The target was a bacterial four helix bundle protein, or possibly one domain of it, with the sequence: MGEEKENVVCDKSYAFALRIVKLYKFLTEEQKEFVLAKQLLRSGTSIGANVEEAIAASSKADFVHKLNIAAKEARETSYWLRLLKDSQYLPEKAFDSIHEDCMQVRKIISKILITMKANS

The starting design was a minibinder of 71 residues: DNRPTLAQLIKIYQGQLEIYRDLIKIYNNFKNSDEDDEDVVEFLEILIAAYAGALVRTAKAMKEQAKREFQ

The predicted pose of the binder on its target:
């Protein structure tokens, strides 16, 4: 039952993944950019996937490991978003919005990781 | 038979409990501080609920597995 309720409640990382999918469609269908768009899609959707795996972890080491992977994917996603903006495939206003969402997800993950490592 | 042993379930429960207790500590630190980080608190509440549910389910599985191994 808790899994169904979690799927209905808006998760920051899953909501971000949905925005990345929409951005991927824009890049491929309207901007005809396929190479960088594929990289963005992989890294951006992997953030939430690794958060989901962390939620299912049964050891603290595995939980921390999965969140570290999610944090790495968030940093990579920030890089692709900046590259797409600087190469003029992504309008600045859209970039500002999506990149802020990425930074928020990074912030949440980082605060949890710092505290869990300190509490070891 | 793909069912975990009682020993395996106990180990899972212990890991879940460790995570749950750490999440509660983090949550109380953020909730009781003057920091205004609503998104972090909300995410912690989701995680705490997930692990509370997981603990209940694992405890139930432990009870059922103990019956099988010691009957």
């Amino acid at each position: 039952m808790g899994e169904e309720k979690e799927n209905v409640v808006c998760d920051k990382s899953y909501a971000f993944a949905l925005r990345i999918v929409k951005l991927y469609k824009f890049l491929t269908e309207e901007q005809k950019e396929f190479v960088l768009a594929k990289q963005l899609l992989r890294s951006g959707t992997s953030i939430g996937a690794n958060v989901e795996e962390a939620i299912a972890a049964s050891s603290k080491a595995d939980f921390v490991h999965k969140l570290n992977i999610a944090a790495k994917e968030a940093r990579e996603t920030s890089y692709w978003l900046r590259l797409l903006k600087d190469s003029q495939y992504l309008p600045e206003k859209a970039f500002d919005s999506i990149h802020e969402d990425c930074m928020q997800v990074r912030k949440i993950i980082s605060k949890i990781l710092i505290t869990m490592k300190a509490n070891s | 038979d793909n069912r975990p042993t009682l020993a395996q379930l106990i180990k899972i429960y212990q890991g879940q409990l460790e995570i749950y207790r750490d999440l509660i500590k983090i949550y109380n630190n953020f909730k009781n501080s003057d920091e205004d980080d609503e998104d972090v608190v909300e995410f912690l509440e989701i995680l705490i609920a997930a692990y509370a549910g997981a603990l209940v389910r694992t405890a139930k599985a432990m009870k059922e597995q103990a019956k099988r191994e010691f009957q």

The site combined a nonpolar helical surface, including target V51, I55, F63, I108, I112 and M116, with a loop at A57, S58 and S59 and several lysines. The binder's first helix ran from that loop and target K60 toward target T115 and K111. Its second helix passed from target K12 and I108 to target I55.

All structures and effects on binding came from a model's assessment of predicted interfaces, and none was measured. Each step was compared with the reference, meaning the best design up to that point.

## Step 1: G15->N

Binder G15, in the first helix, lay at the limit of contact with target S58 and S59. G15->N yielded a binder predicted to grip the target less firmly than the starting design, which remained the reference. The variant could not be placed on the target with confidence, so its contacts were unknown. One possibility was that the helix passed too close to the loop to accommodate an asparagine side chain.

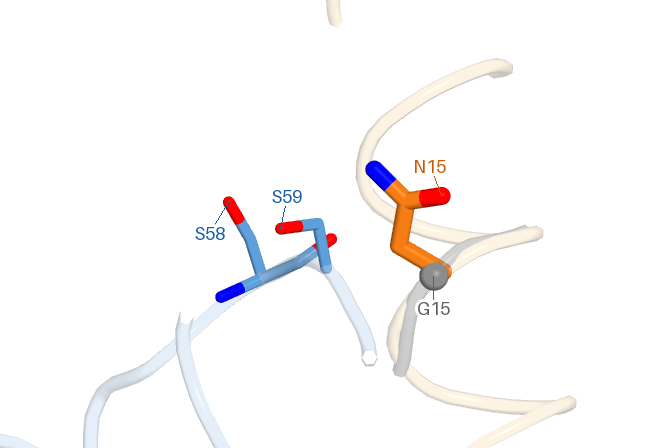
G15->N is laid onto the earlier design's pose beside target S58 and S59, with the old residue in gray, the new one in orange and target residues in blue. The close-ups each come from a single predicted structure, whose polar contacts are dashed; the text follows the consensus of the predictions, so the two can differ.

## Step 2: I12->V/I19->L

In the binder's first helix, I12 rested against target S58, and I19 against target S59, K60 and F63. I12->V/I19->L left the design about as good a binder in the prediction, and neither substitution was kept. V12 only grazed S58, while L19 retained the contact with F63. Small shifts elsewhere, including a new contact between binder F30 and target T115, may have offset the lost packing.

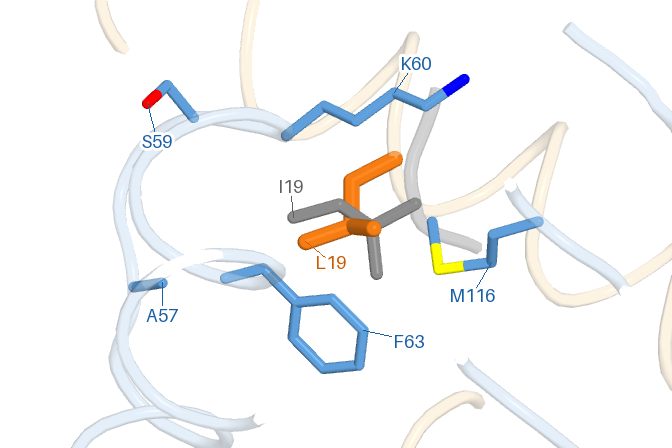
I19->L is shown with target A57, S59, K60, F63 and M116.

## Step 3: I12->A/Y51->I

This step paired I12->A, beside target S58, with Y51->I in the second helix. Binder Y51 had lain against target I55 and F63 and formed hydrogen bonds to the backbone of target A54, I55 and A57. The computed binding outlook was strongly positive, and the double variant became the reference.

A12 scarcely reached S58, and I51 touched I55 without the hydrogen bonds. Binder L23 now met target F63, and binder A50 met target I55. Smaller side chains may have let the helices settle more favorably, or the tyrosine hydroxyl may have cost more to strip of water than its bonds repaid. The gain could not be assigned to either substitution alone.

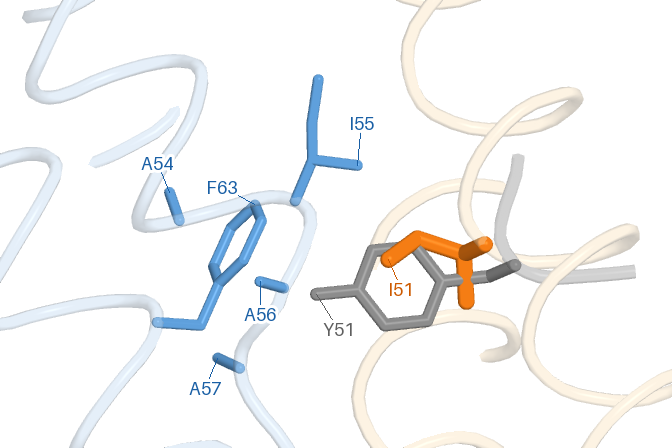
Y51->I is shown with target A54, I55, A56, A57 and F63.

## Step 4: G53->R

Binder G53, in the second helix, had no persistent contact with the target. Computationally, the binder carrying G53->R bound comparably to the reference, which was retained. The arginine only brushed target N7, suggesting that this position had room for a long side chain but offered it little to bind.

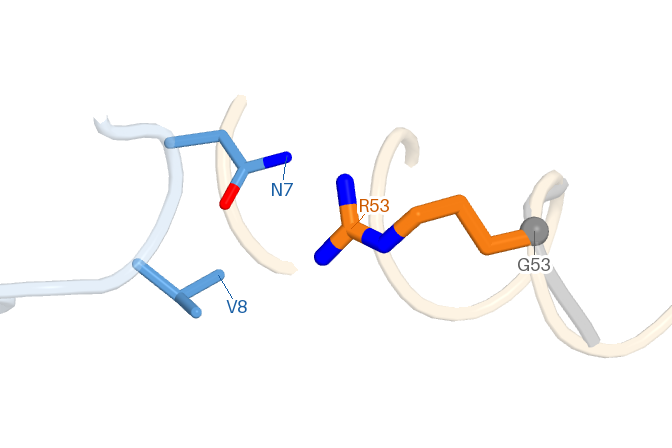
G53->R is shown with target N7 and V8.

## Step 5: I26->L

Binder I26, in the first helix, sat against target I112 and T115. I26->L produced a binder expected to hold the target less firmly, so isoleucine stayed. Leucine touched the same residues, and binder D39 even gained a hydrogen bond to target Q104, so the contacts did not explain the loss. Isoleucine, which branches nearer the backbone, may simply have matched the surface better.

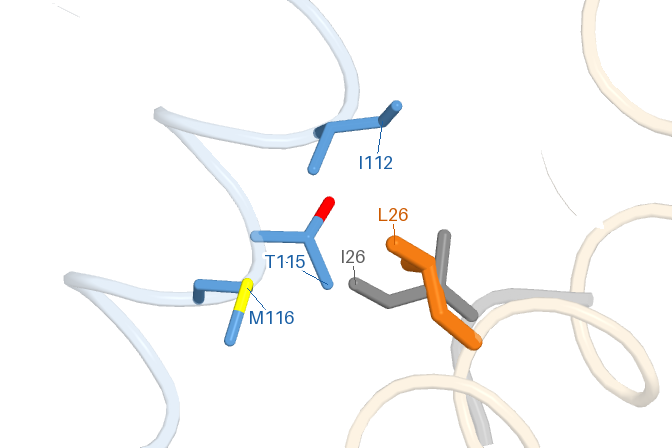
I26->L is shown with target I112, T115 and M116.

## Step 6: I51->F

I51->F restored an aromatic ring where binder I51 had touched target I55. It left the design a stronger predicted binder and was carried forward. F51 reached both I55 and F63 of the target, while the contacts of binder A50 and L23 with those residues lapsed. Binder D39 gained a hydrogen bond to target Q104.

The ring probably covered this nonpolar patch more fully than isoleucine. Tyrosine had reached the same residues, but it was never compared with phenylalanine in an otherwise identical binder, so a penalty for its hydroxyl remained an inference.

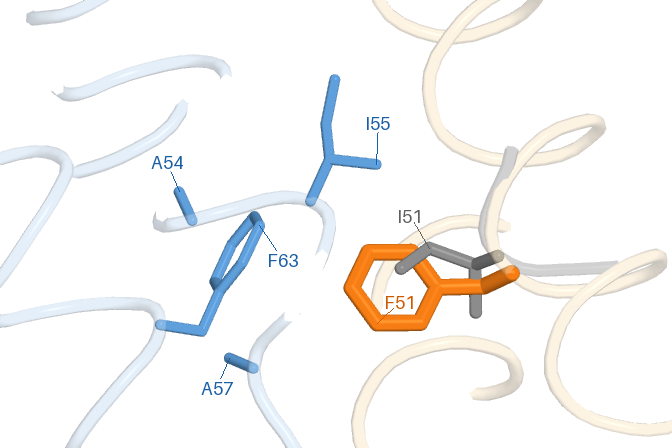
I51->F is shown with target A54, I55, A57 and F63.

## Step 7: G15->Q/D39->N

Binder G15 still skirted target S58 and S59. Binder D39, early in the second helix, lay against target K12 and I108, with a salt bridge to K12 and a hydrogen bond to Q104. For G15->Q/D39->N the predicted outlook was strongly negative, and the pair was discarded.

No reliable arrangement of the complex emerged. That echoed G15->N and suggested crowding at the loop again, although removing the negative charge beside target K12 could also have contributed.

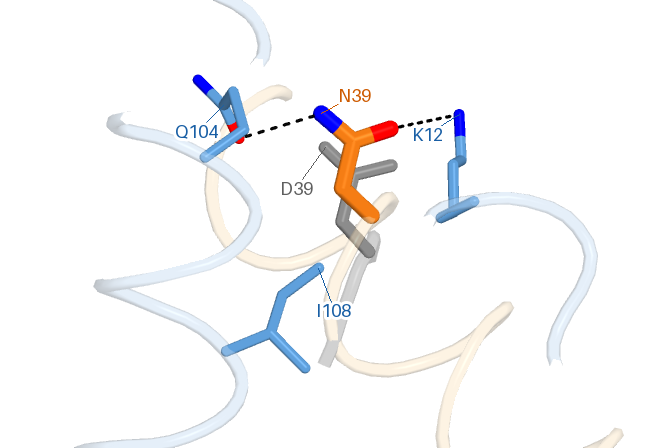
D39->N is shown with target K12, Q104 and I108.

## Step 8: F30->R

Binder F30, late in the first helix, leaned on target K111. In the computation, the binder carrying F30->R bound much less favorably than the reference and was set aside. R30 placed a positive charge close to K111, and the salt bridge from binder D37 to that lysine disappeared. A lysine offers a hydrocarbon stem to a ring and a charged tip to a carboxylate, and arginine probably spoiled both interactions.

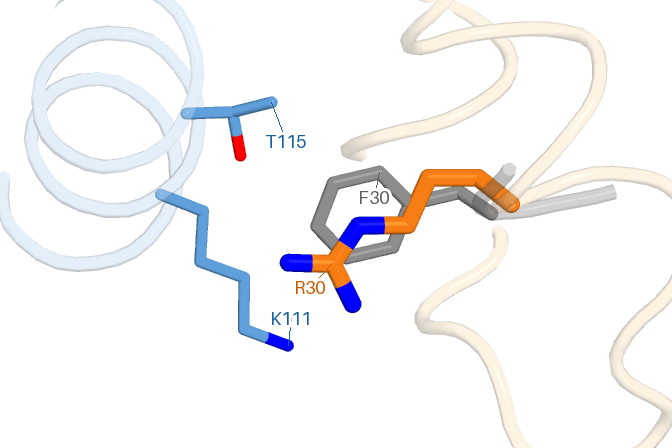
F30->R is shown with target K111 and T115.

## Step 9: N29->I

The neighboring binder residue, N29, made no lasting contact with the target. N29->I gave a binder modelled to grip more firmly, and it became the reference. I29 itself only skimmed target T115 and N119, but binder F30 gained contact with target T115, binder L23 with target F63, and binder F43 with target D11. The benefit may therefore have been indirect, since isoleucine suits a helix better than asparagine and could have steadied this segment.

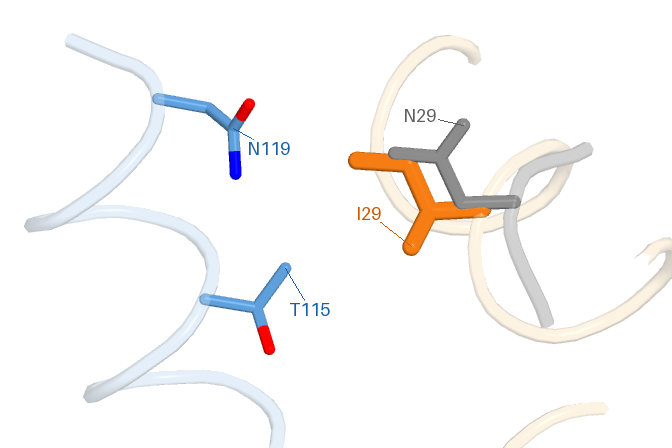
N29->I is shown with target T115 and N119.

## Step 10: E18->Q/F43->I

Binder E18 lay along target K60, while binder F43, in the second helix, spanned target D11, V51, I108 and I112. E18->Q/F43->I left the design a far weaker binder by prediction, and the reference stood.

Q18 still touched K60. I43 met target K12 and I108 but no longer reached D11, V51 or I112. Loss of the ring's broad nonpolar coverage was a plausible cause, though it could not be separated from loss of the charge near K60.

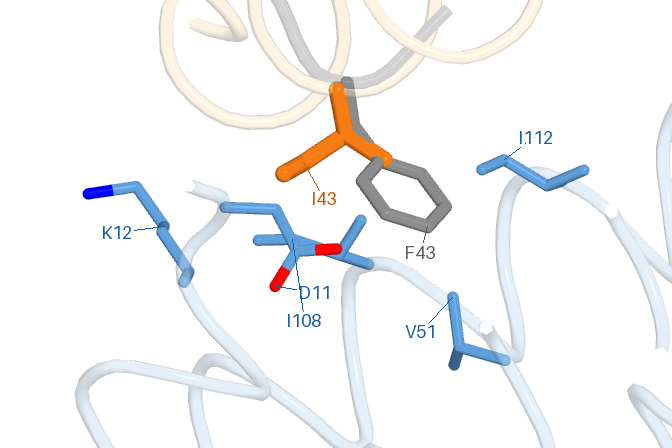
F43->I is shown with target D11, K12, V51, I108 and I112.

## Step 11: L47->Q

Binder L47, on the same helical face as F43 and F51, contacted target I55. The modelled binding outlook for L47->Q was negative, and leucine was retained. Glutamine still reached I55, which pointed to chemistry as the difference. Its amide probably gave up water without finding hydrogen bond partners on this nonpolar surface.

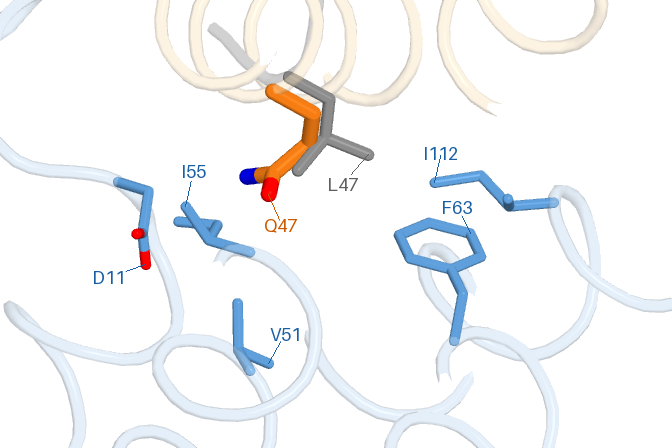
L47->Q is shown with target D11, V51, I55, F63 and I112.

## Step 12: D39->W

In the reference, binder D39 touched target K12 and I108 and formed a hydrogen bond with target Q104. The binder carrying D39->W was computed to bind far less favorably and was not kept.

Tryptophan spread across target K12, Q104, V105 and I108, and binder E42 formed a salt bridge with K12. However, the hydrogen bond was gone, and binder L23, I26 and F30 lost contact with target F63, M116 and T115, respectively. The bulky ring seemed to gain local packing at the expense of the first helix's fit.

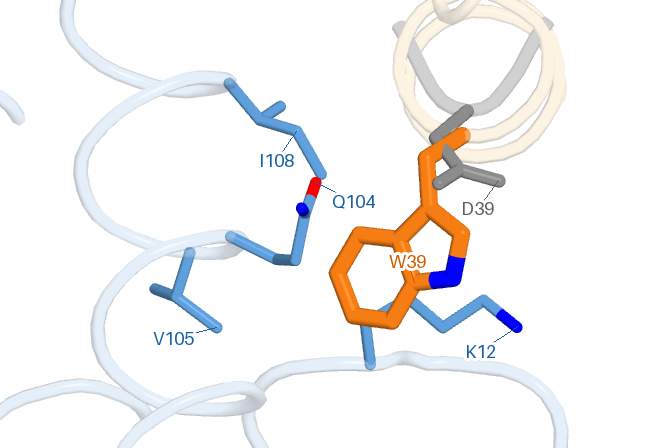
D39->W is shown with target K12, Q104, V105 and I108.

## Step 13: K67->E

Binder K67, near the end of the second helix, lay away from the interface. K67->E yielded a binder predicted to grip about as firmly as the reference, which stayed in place. E67 also found no regular partner, so the reversed charge was presumably too distant from the target's lysines to matter.

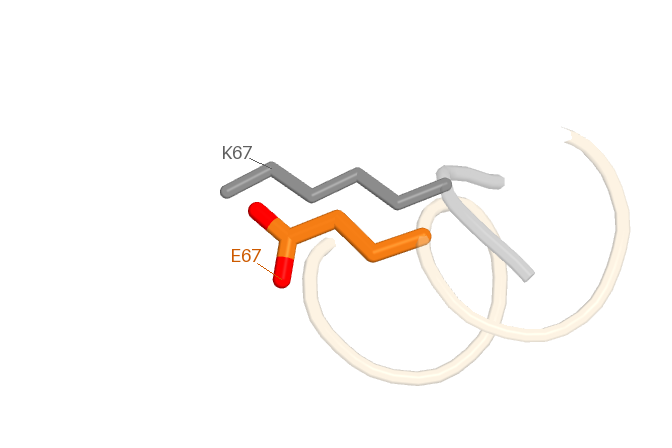
K67->E is shown with no target residue near enough to be drawn.

## Step 14: I26->R/F30->T

Binder I26 now covered target I112, T115 and M116, and binder F30 covered target K111 and T115. I26->R/F30->T made the design a much weaker predicted binder, and both substitutions were dropped.

R26 kept only T115, T30 had no stable contact, and packing shifted along both binder helices. The pair probably removed much of the first helix's nonpolar footing. Their separate shares were unknown, although single substitutions at each position had already been unfavorable.

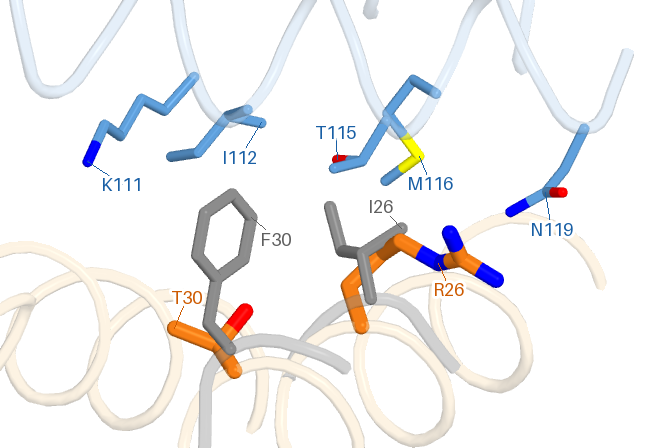
I26->R/F30->T is shown with target K111, I112, T115, M116 and N119.

## Step 15: Q16->T/D22->Q

Binder Q16 made glancing contact with target A57 and S58. Binder D22 formed a salt bridge with target K60 and touched target M116. The computed outlook for Q16->T/D22->Q was roughly neutral, and the reference was unchanged.

T16 remained at the fringe of the loop, and binder I19 gained contact with target S58. Q22 lay against K60 and M116 and formed a hydrogen bond to the lysine, which may have compensated for the salt bridge.

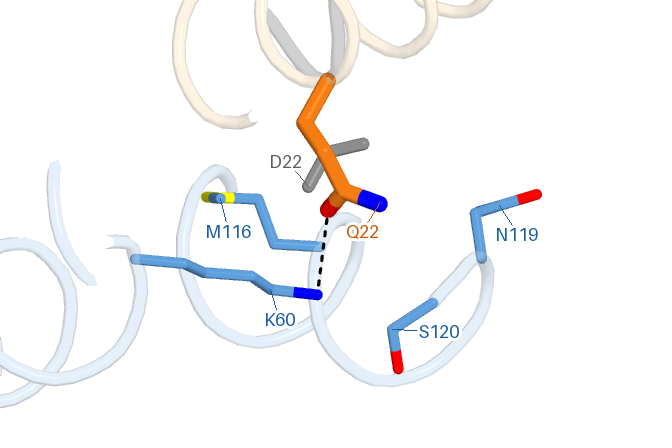
D22->Q is shown with target K60, M116, N119 and S120.

## Step 16: Q16->D

Q16->D introduced a short acidic side chain where binder Q16 had lightly touched target A57 and S58. Computationally, this binder bound unfavorably compared with the reference, and glutamine stayed. D16 pressed against S58 and formed a hydrogen bond with it, but binder I19 lost contact with target A57. Partly burying a charge against an uncharged loop may have cost more than the new bond returned.

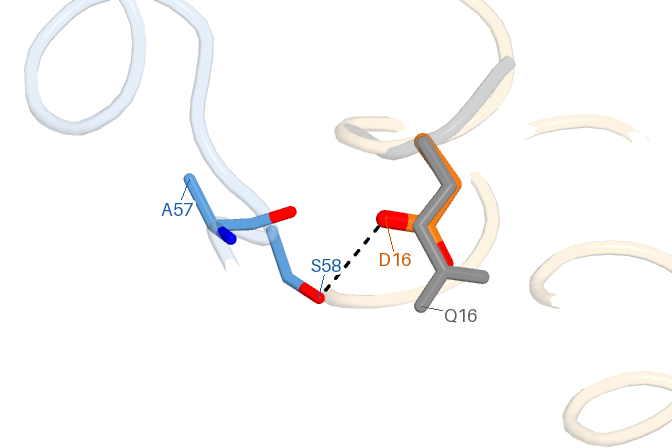
Q16->D is shown with target A57 and S58.

## The resulting design

The best design was the reference established in step 9. It carried I12->A/N29->I/Y51->F relative to the start and was predicted to bind far better, with a confidently modelled interface.

Its sequence was: DNRPTLAQLIKAYQGQLEIYRDLIKIYNIFKNSDEDDEDVVEFLEILIAAFAGALVRTAKAMKEQAKREFQ

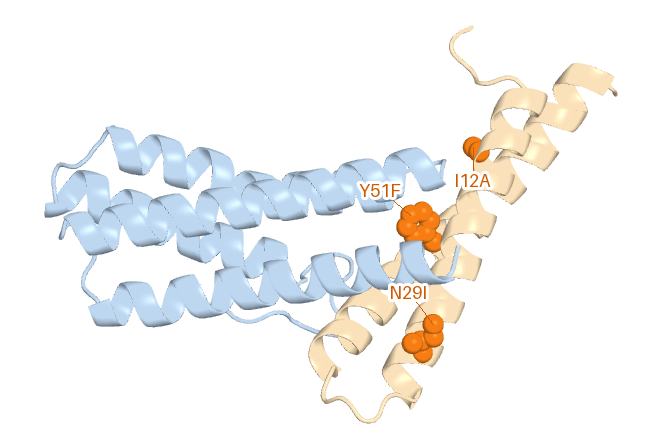
The whole final complex is shown with the target in pale blue, the binder in pale orange and the side chains that differ from the start as orange spheres.

## What the predictions favored

The predictions favored a nonpolar stripe along the binder's second helix, where F43, L47 and F51, supported by V40 and L44, covered target V51, I55, F63, I108 and I112. Phenylalanine outperformed isoleucine at binder position 51, and leucine outperformed glutamine at 47. The case for a ring at 43, like that for a small residue at 12, rested on paired substitutions.

On the first helix, the favored arrangement placed an aliphatic residue at binder position 19 against target F63, isoleucine at 26 against target I112, T115 and M116, and phenylalanine at 30 against target K111. Isoleucine at 29 helped from the edge. Around this core, binder E18 and D22 met target K60, binder D37 met target K111, and the compact binder D39 met target K12 and Q104. A neutral hydrogen bonding side chain appeared acceptable at 22, and the substitutions tried at 53 and 67 made little difference.

The predictions argued against enlarging binder G15 or placing aspartate at 16 beside the target loop, against a positive charge at 30, and against a bulky ring at 39. They also disfavored polar replacements within the nonpolar core, and an added hydrogen bond or broader local contact did not help when packing elsewhere was lost.